Side-chain substitutions in a minibinder against an SMI1/KNR4 family protein

The target, an SMI1/KNR4 family protein: MTDFIKKDCTLDHQLIRDRNFAARIFPEFPSEEEIALVAARIGAGEIDFAAYEFGQPPRHFASQPVGPMLDALFENSPYGLLVHFSGHDLWIWAPEDHEYLVVFGDSNLVQAIERSDIFSYSFADYLGSGALSQATVTHLRGMASNYTIG

The starting binder: GIPPEYRKKLDEIKRELEELLKSLREDEFTPENKKIKAAEYMEKLLPIKNRLYDVFKEALKEGVTGEEFKKMLRELMKKVKSIGKMIMRKERQN

The predicted pose of the binder on its target:
């Protein structure tokens, strides 16, 4: 599970490419509703996740039904979260800074989520909104370069 | 319960979010002003979001975990996300 997240708490975009997976970046943090909608869209009944804090071992939360797991995700939302839809090749990475999230995994699943309007606005629209400092836009463009795959 | 210092901070954040939402709901986005308005609203929203997350992180490290506190945090985080979505939807639809 945690082999997608490097020691520096960053998502390993090269591993995603090596696995022939797709990835899409979206604005801000994933809400409980968004996670539940993804699970419903792909038919996942359970999720598992890991919580990441720089300089600490990741904390793992074993697979449970979506409803109860949303409470655990909420309690750990200030940390970096790697959410896995159990039994499916689909993950959500949400880094600690909550500036973006990445949906990655099987190309068909990632494309289905991208087209679903679950994450209601595009990363490009977010960056072009004028609401962010230039330094933040430059940083997030770099993240988009890494995490737009397939 | 919610410790008084956290309740004060969360009440202030709640008030700011409610005022922002009211303004956003009443404001008219047009093809001519939509980008400027979206930027203005996001500029107001993002600092409030950051303060909310700072309260959450601080409270977790201090071991504050009461159900009333978690419910209030959950409601405020949901409101932040909803306002952000509304800003961008109004910009996109006009």
């Amino acid at each position: 599970m945690t082999d997608f997240i490097k020691k520096d708490c960053t998502l390993d975009h090269q591993l995603i490419r090596d696995r022939n997976f797709a990835a899409r970046i979206f604005p801000e943090f994933p809400s409980e509703e968004e996670i539940a909608l993804v699970a419903a869209r792909i038919g996942a009944g359970e999720i598992d996740f890991a919580a990441y804090e720089f300089g600490q071992p990741p904390r793992h939360f074993a697979s449970q039904p979506v409803g109860p797991m949303l409470d655990a995700l909420f309690e750990n939302s200030p940390y970096g979260l790697l959410v896995h839809f159990s039994g499916h090749d689909l993950w959500i990475w949400a880094p600690e800074d909550h500036e973006y999230l990445v949906v990655f995994g099987d190309s068909n699943l990632v494309q289905a989520i991208e087209r679903s309007d679950i994450f209601s606005y595009s990363f490009a629209d977010y960056l072009g909104s004028g609401a962010l400092s230039q330094a933040t836009v430059t940083h997030l463009r770099g993240m988009a370069s890494n995490y737009t795959i397939g | 319960g919610i410790p008084p210092e956290y309740r004060k901070k969360l009440d202030e954040i709640k008030r700011e979010l409610e005022e922002l939402l009211k303004s956003l709901r009443e404001d008219e986005f047009t093809p001519e002003n939509k980008k400027i308005k979206a930027a203005e609203y996001m500029e107001k929203l993002l600092p409030i979001k950051n303060r909310l997350y700072d309260v959450f992180k601080e409270a977790l490290k201090e071991g504050v975990t009461g159900e009333e506190f978690k419910k209030m945090l959950r409601e405020l985080m949901k409101k932040v996300k909803s306002i952000g979505k509304m800003i961008m939807r109004k910009e996109r639809q006009n």

All structures and outcomes here come from comparing computed models, not from measurement.

Trial 1. The substitution A39N changes an alanine in binder helix 2 that rests against target G130. The sequence containing A39N is predicted to bind the target more tightly, and it becomes the baseline. Asparagine keeps the G130 contact, while binder M88 loses contact with target D125. These contacts do not explain the gain.

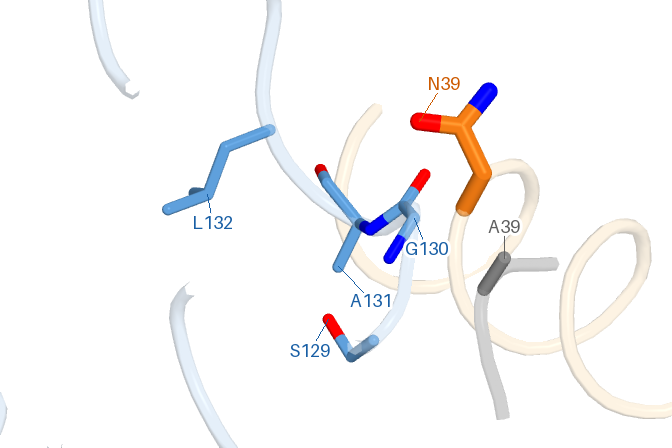
A39N beside target S129, G130, A131 and L132, with the old side chain gray, the new one orange and target residues blue. These views use one predicted model apiece and draw its polar contacts as dashes; the text follows the consensus of the predictions, so the two can differ.

Trial 2. M42L replaces a helix 2 methionine that only grazes target E28, Y126 and A131. The predicted verdict on binding is that M42L worsens it, so methionine stays. Leucine brushes target S129 and A131. The longer, more flexible methionine may fit this surface better, though such light contacts are thin evidence.

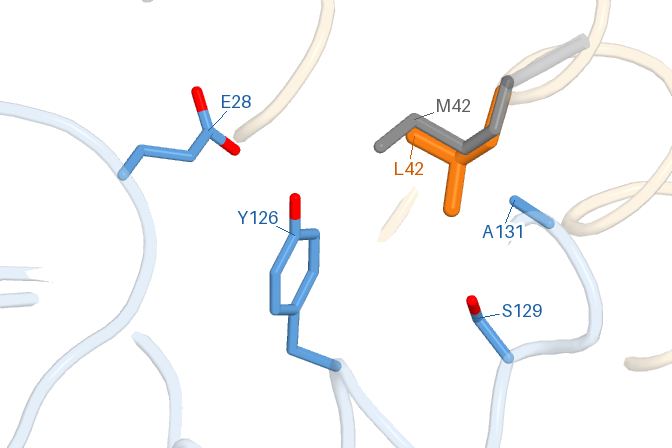
M42L near target E28, Y126, S129 and A131.

Trial 3. K57V replaces a helix 2 lysine that lies against target P78 and forms a salt bridge with target E96. The computed binding outlook for K57V is negative, and the baseline stands. The variant cannot be placed reliably on the target. Valine is short and uncharged, so losing the salt bridge is a likely cause.

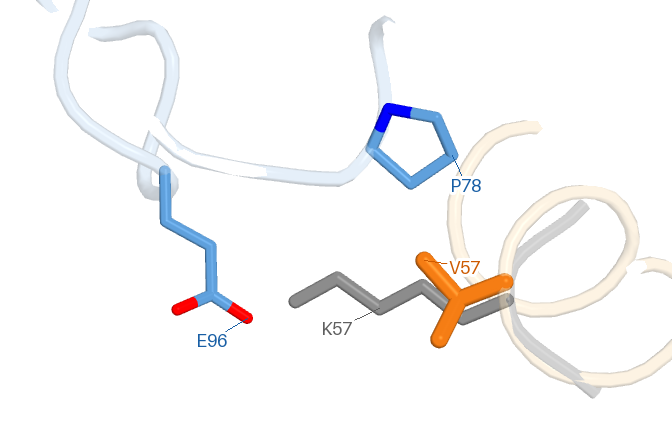
K57V overlaid on the baseline pose, with target P78 and E96.

Trial 4. R74N changes an arginine in binder helix 3 that forms salt bridges with target E32 and D71 and leans on target F74. The R74N variant is dropped, as it is predicted to bind far worse. Its position on the target is uncertain. Asparagine probably lacks both the charge and the reach to span these acidic residues.

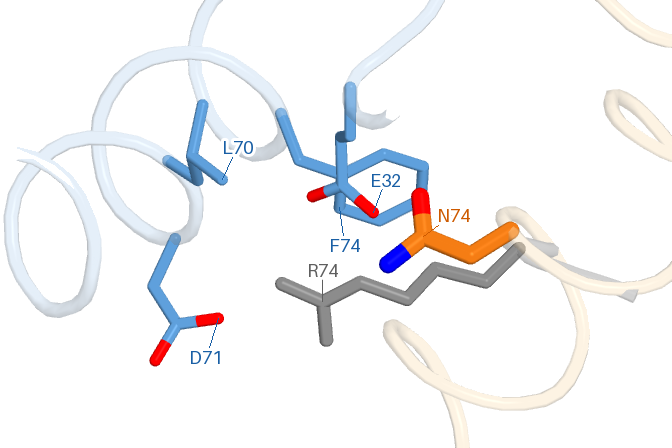
R74N overlaid on the baseline pose, with target E32, L70, D71 and F74.

Trial 5. L73K puts lysine in place of a helix 3 leucine that sits against target F74. With L73K on the binder, predicted affinity decreases sharply relative to the baseline, so leucine is retained. No dependable bound arrangement emerges. A charged side chain is probably a poor replacement for a hydrophobic one beside this aromatic ring.

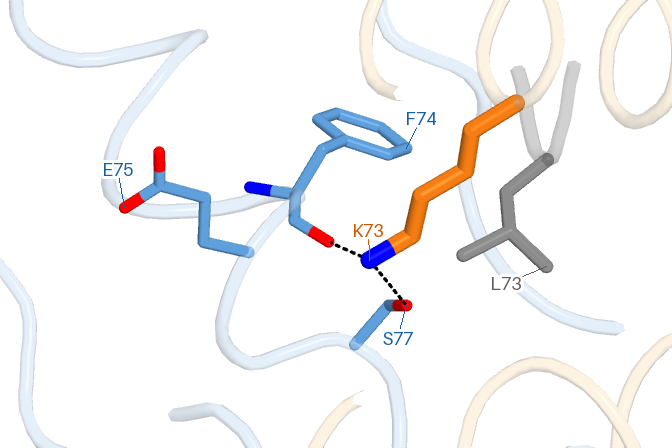
L73K near target F74, E75 and S77.

Trial 6. M88V shortens a helix 3 side chain that touches target Y121. With M88V in place, predicted binding rises sharply, and this variant becomes the baseline. Valine nestles among target Y121, D125, Y126 and S129. Elsewhere, binder A38 meets target A131, binder N39 hydrogen-bonds to the backbone of that alanine, and binder K85 reaches target Y121. The salt bridge from binder K78 to target E33 is lost. The compact valine may let the binder settle closer along this surface.

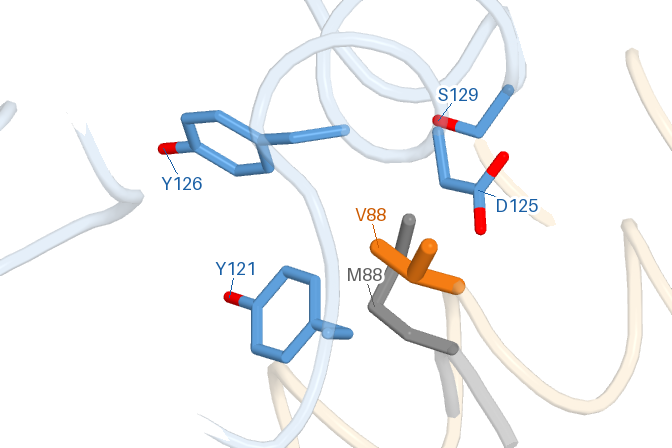
M88V among target Y121, D125, Y126 and S129.

Trial 7. V88N puts a polar amide where valine contacts target Y121, D125, Y126 and S129. The sequence containing V88N is expected to bind much more loosely, so valine stays. The modelled complex is too uncertain to assign contacts. Taken with the methionine result, this suggests that the site beside the tyrosines prefers a side chain both compact and nonpolar.

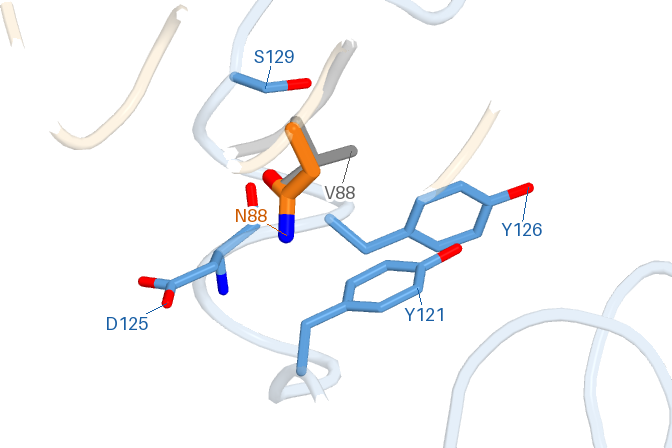
V88N overlaid on the baseline pose, with target Y121, D125, Y126 and S129.

Trial 8. K57R exchanges one positive residue for another where lysine touches target P78 and pairs with target E96. The computed verdict on K57R is greatly worsened binding, and the baseline is unchanged. Arginine keeps the P78 contact but loses the salt bridge, and binder N39 no longer rests against target A131. Charge alone seems insufficient, perhaps because the bulkier arginine tip cannot take up the same geometry.

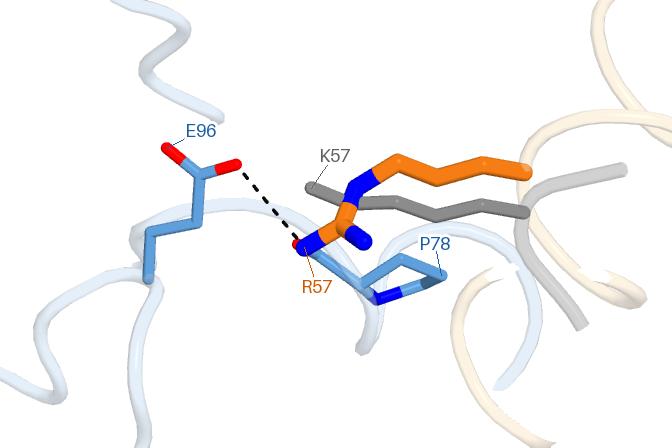
K57R beside target P78 and E96.

Trial 9. A38F enlarges a helix 2 alanine that abuts target A131. The predicted binding outlook for A38F is strongly negative, so alanine remains. The variant has no trustworthy placement on the target. A phenyl ring probably needs more room than exists between the binder helix and this target loop.

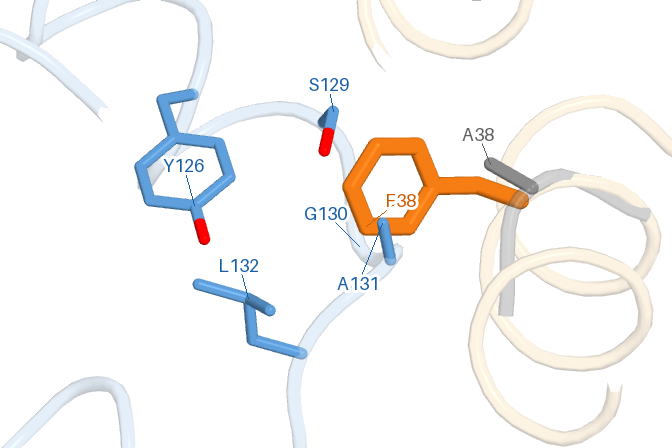
A38F overlaid on the baseline pose, with target Y126 and S129 through L132.

Trial 10. K35I replaces a helix 2 lysine that hydrogen-bonds to the backbone of target G128 and lies along target G130. The K35I variant is set aside, with far worse modelled binding. Isoleucine only skims G130, and binder N39 loses its packing against target A131. The isoleucine side chain cannot donate a hydrogen bond, which probably loosens the hold on this loop.

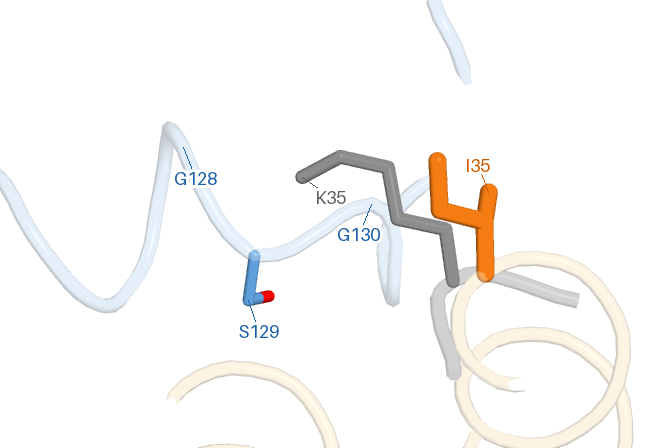
K35I beside target G128, S129 and G130.

Trial 11. K57Q puts a neutral amide in place of the lysine that contacts target P78 and E96. With K57Q on the binder, computed affinity decreases greatly relative to the baseline, and lysine is kept. The model leaves the binding geometry unresolved. Valine, arginine and glutamine all fall short here, suggesting that pairing with E96 depends on both the charge and the shape of lysine.

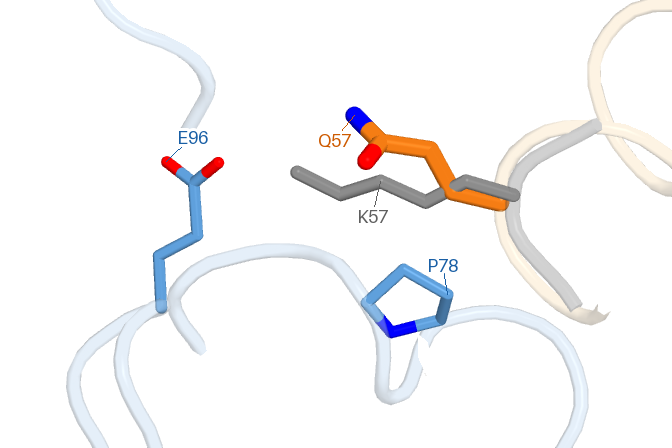
K57Q overlaid on the baseline pose, with target P78 and E96.

Trial 12. Y53L and K81V are made together. Binder Y53, in helix 2, touches target P78 and H98. Binder K81, in helix 3, lies against target F29, hydrogen-bonds to its backbone and forms a salt bridge with target E34. With both substitutions in place, predicted binding stays about level, and neither is carried forward. L53 retains the H98 contact, V81 touches target F29 and S31, and the binder shifts. Binder N39 moves its hydrogen bond from the backbone of target A131 to that of S129, and binder E43 meets A131 as binder A38 leaves it. Binder K35 loses its bond to target G128. The new contacts may offset the lost ones, but the separate effects of the substitutions are unknown.

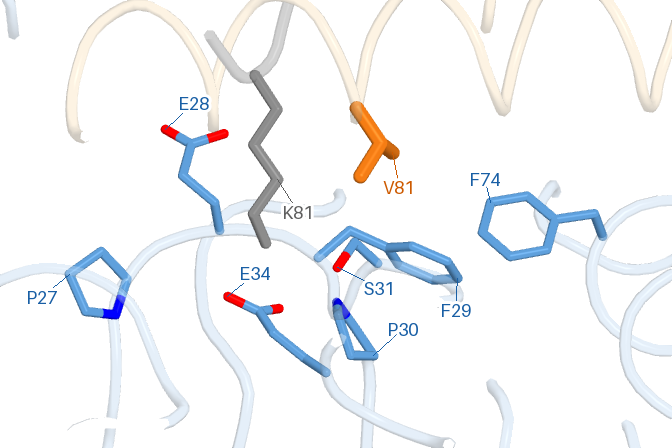
K81V near target F29, P30, S31 and E34.

Trial 13. Y53W is paired with E91G. The binder tyrosine contacts target P78 and H98, while the glutamate, in helix 3, rests on target S129. The sequence containing both is predicted to bind much more tightly, and it becomes the baseline. W53 spreads across target F29, S77, P78 and H98, whereas G91 scarcely reaches S129. Binder K35, L60 and K81 gain contacts with target S129, Y79 and S31, respectively, and binder M77 parts from target F74. The broader tryptophan ring plausibly covers its patch more fully, although the gain cannot be assigned to either substitution alone.

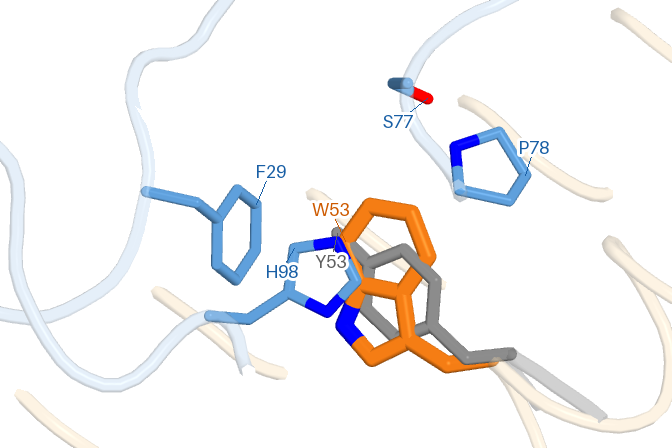
Y53W among target F29, S77, P78 and H98.

Trial 14. M72V alters a helix 3 methionine with no consistent target contact. The predicted verdict on M72V is roughly steady binding, so the baseline is retained. Valine also stays clear of the target, and binder K81 loses its contact with target S31. The position probably tolerates the change because it lies outside the interface.

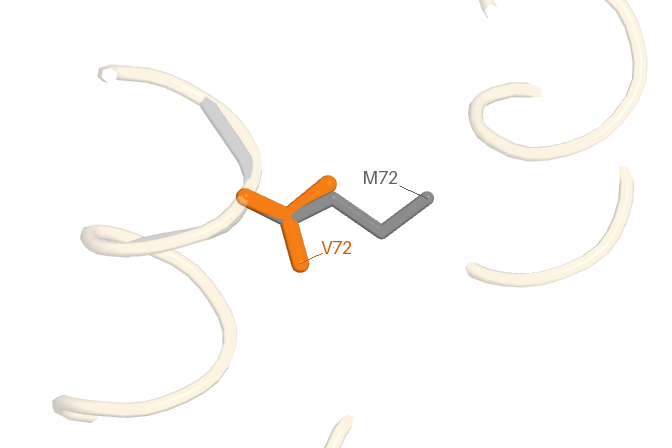
M72V, with no target residue close enough to show.

Trial 15. V88M and R92N both change helix 3. Binder V88 contacts target Y121, D125, Y126 and S129, while binder R92 forms a salt bridge with D125 and also lies against target G128 and S129. The computed binding outlook for the pair is negative, and neither is adopted. M88 keeps only Y121 and D125, and N92 merely brushes D125. The decline agrees with the preference for valine in trial 6, but the lost salt bridge may also contribute.

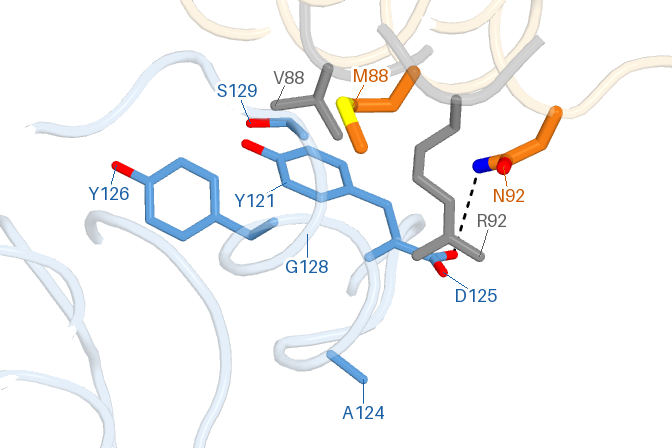
V88M and R92N near target Y121, D125, Y126, G128 and S129.

The best design overall comes from trial 13. It carries A39N, Y53W, M88V and E91G, has a confidently modelled interface, and is predicted to bind far better than the starting binder.

Its sequence: GIPPEYRKKLDEIKRELEELLKSLREDEFTPENKKIKANEYMEKLLPIKNRLWDVFKEALKEGVTGEEFKKMLRELMKKVKSIGKMIVRKGRQN

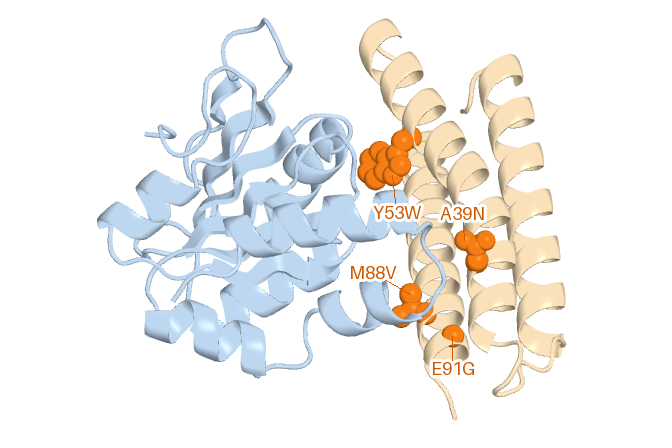
The whole final complex, with the target pale blue, the binder pale orange and the side chains that differ from the start as orange spheres.

The predictions favor a binder whose helices 2 and 3 combine hydrophobic packing with well-placed positive charges. Binder F56, L60 and L73 cover the target patch formed by F74, P78 and Y79, although only L73 is tested by substitution. Binder W53 extends this cover to target F29 and H98, with a benefit seen only alongside E91G. Lysine is preferred at binder position 57, facing target E96, and arginine at 74, facing target E32 and D71. Binder K49, K61, K70, K81 and R92 make further modelled salt bridges whose individual worth is not isolated.

Along target residues 121 to 131, the predictions favor a close fit and hydrogen bonds to the backbone. The binder supplies these through lysine at 35, a small alanine at 38, asparagine at 39 and a compact, nonpolar valine at 88, with methionine preferred to leucine at 42. The models argue against bulk at binder position 38, a charge at 73, a long or polar side chain at 88, and replacements that give up the hydrogen bond at 35 or the salt bridges at 57 and 74.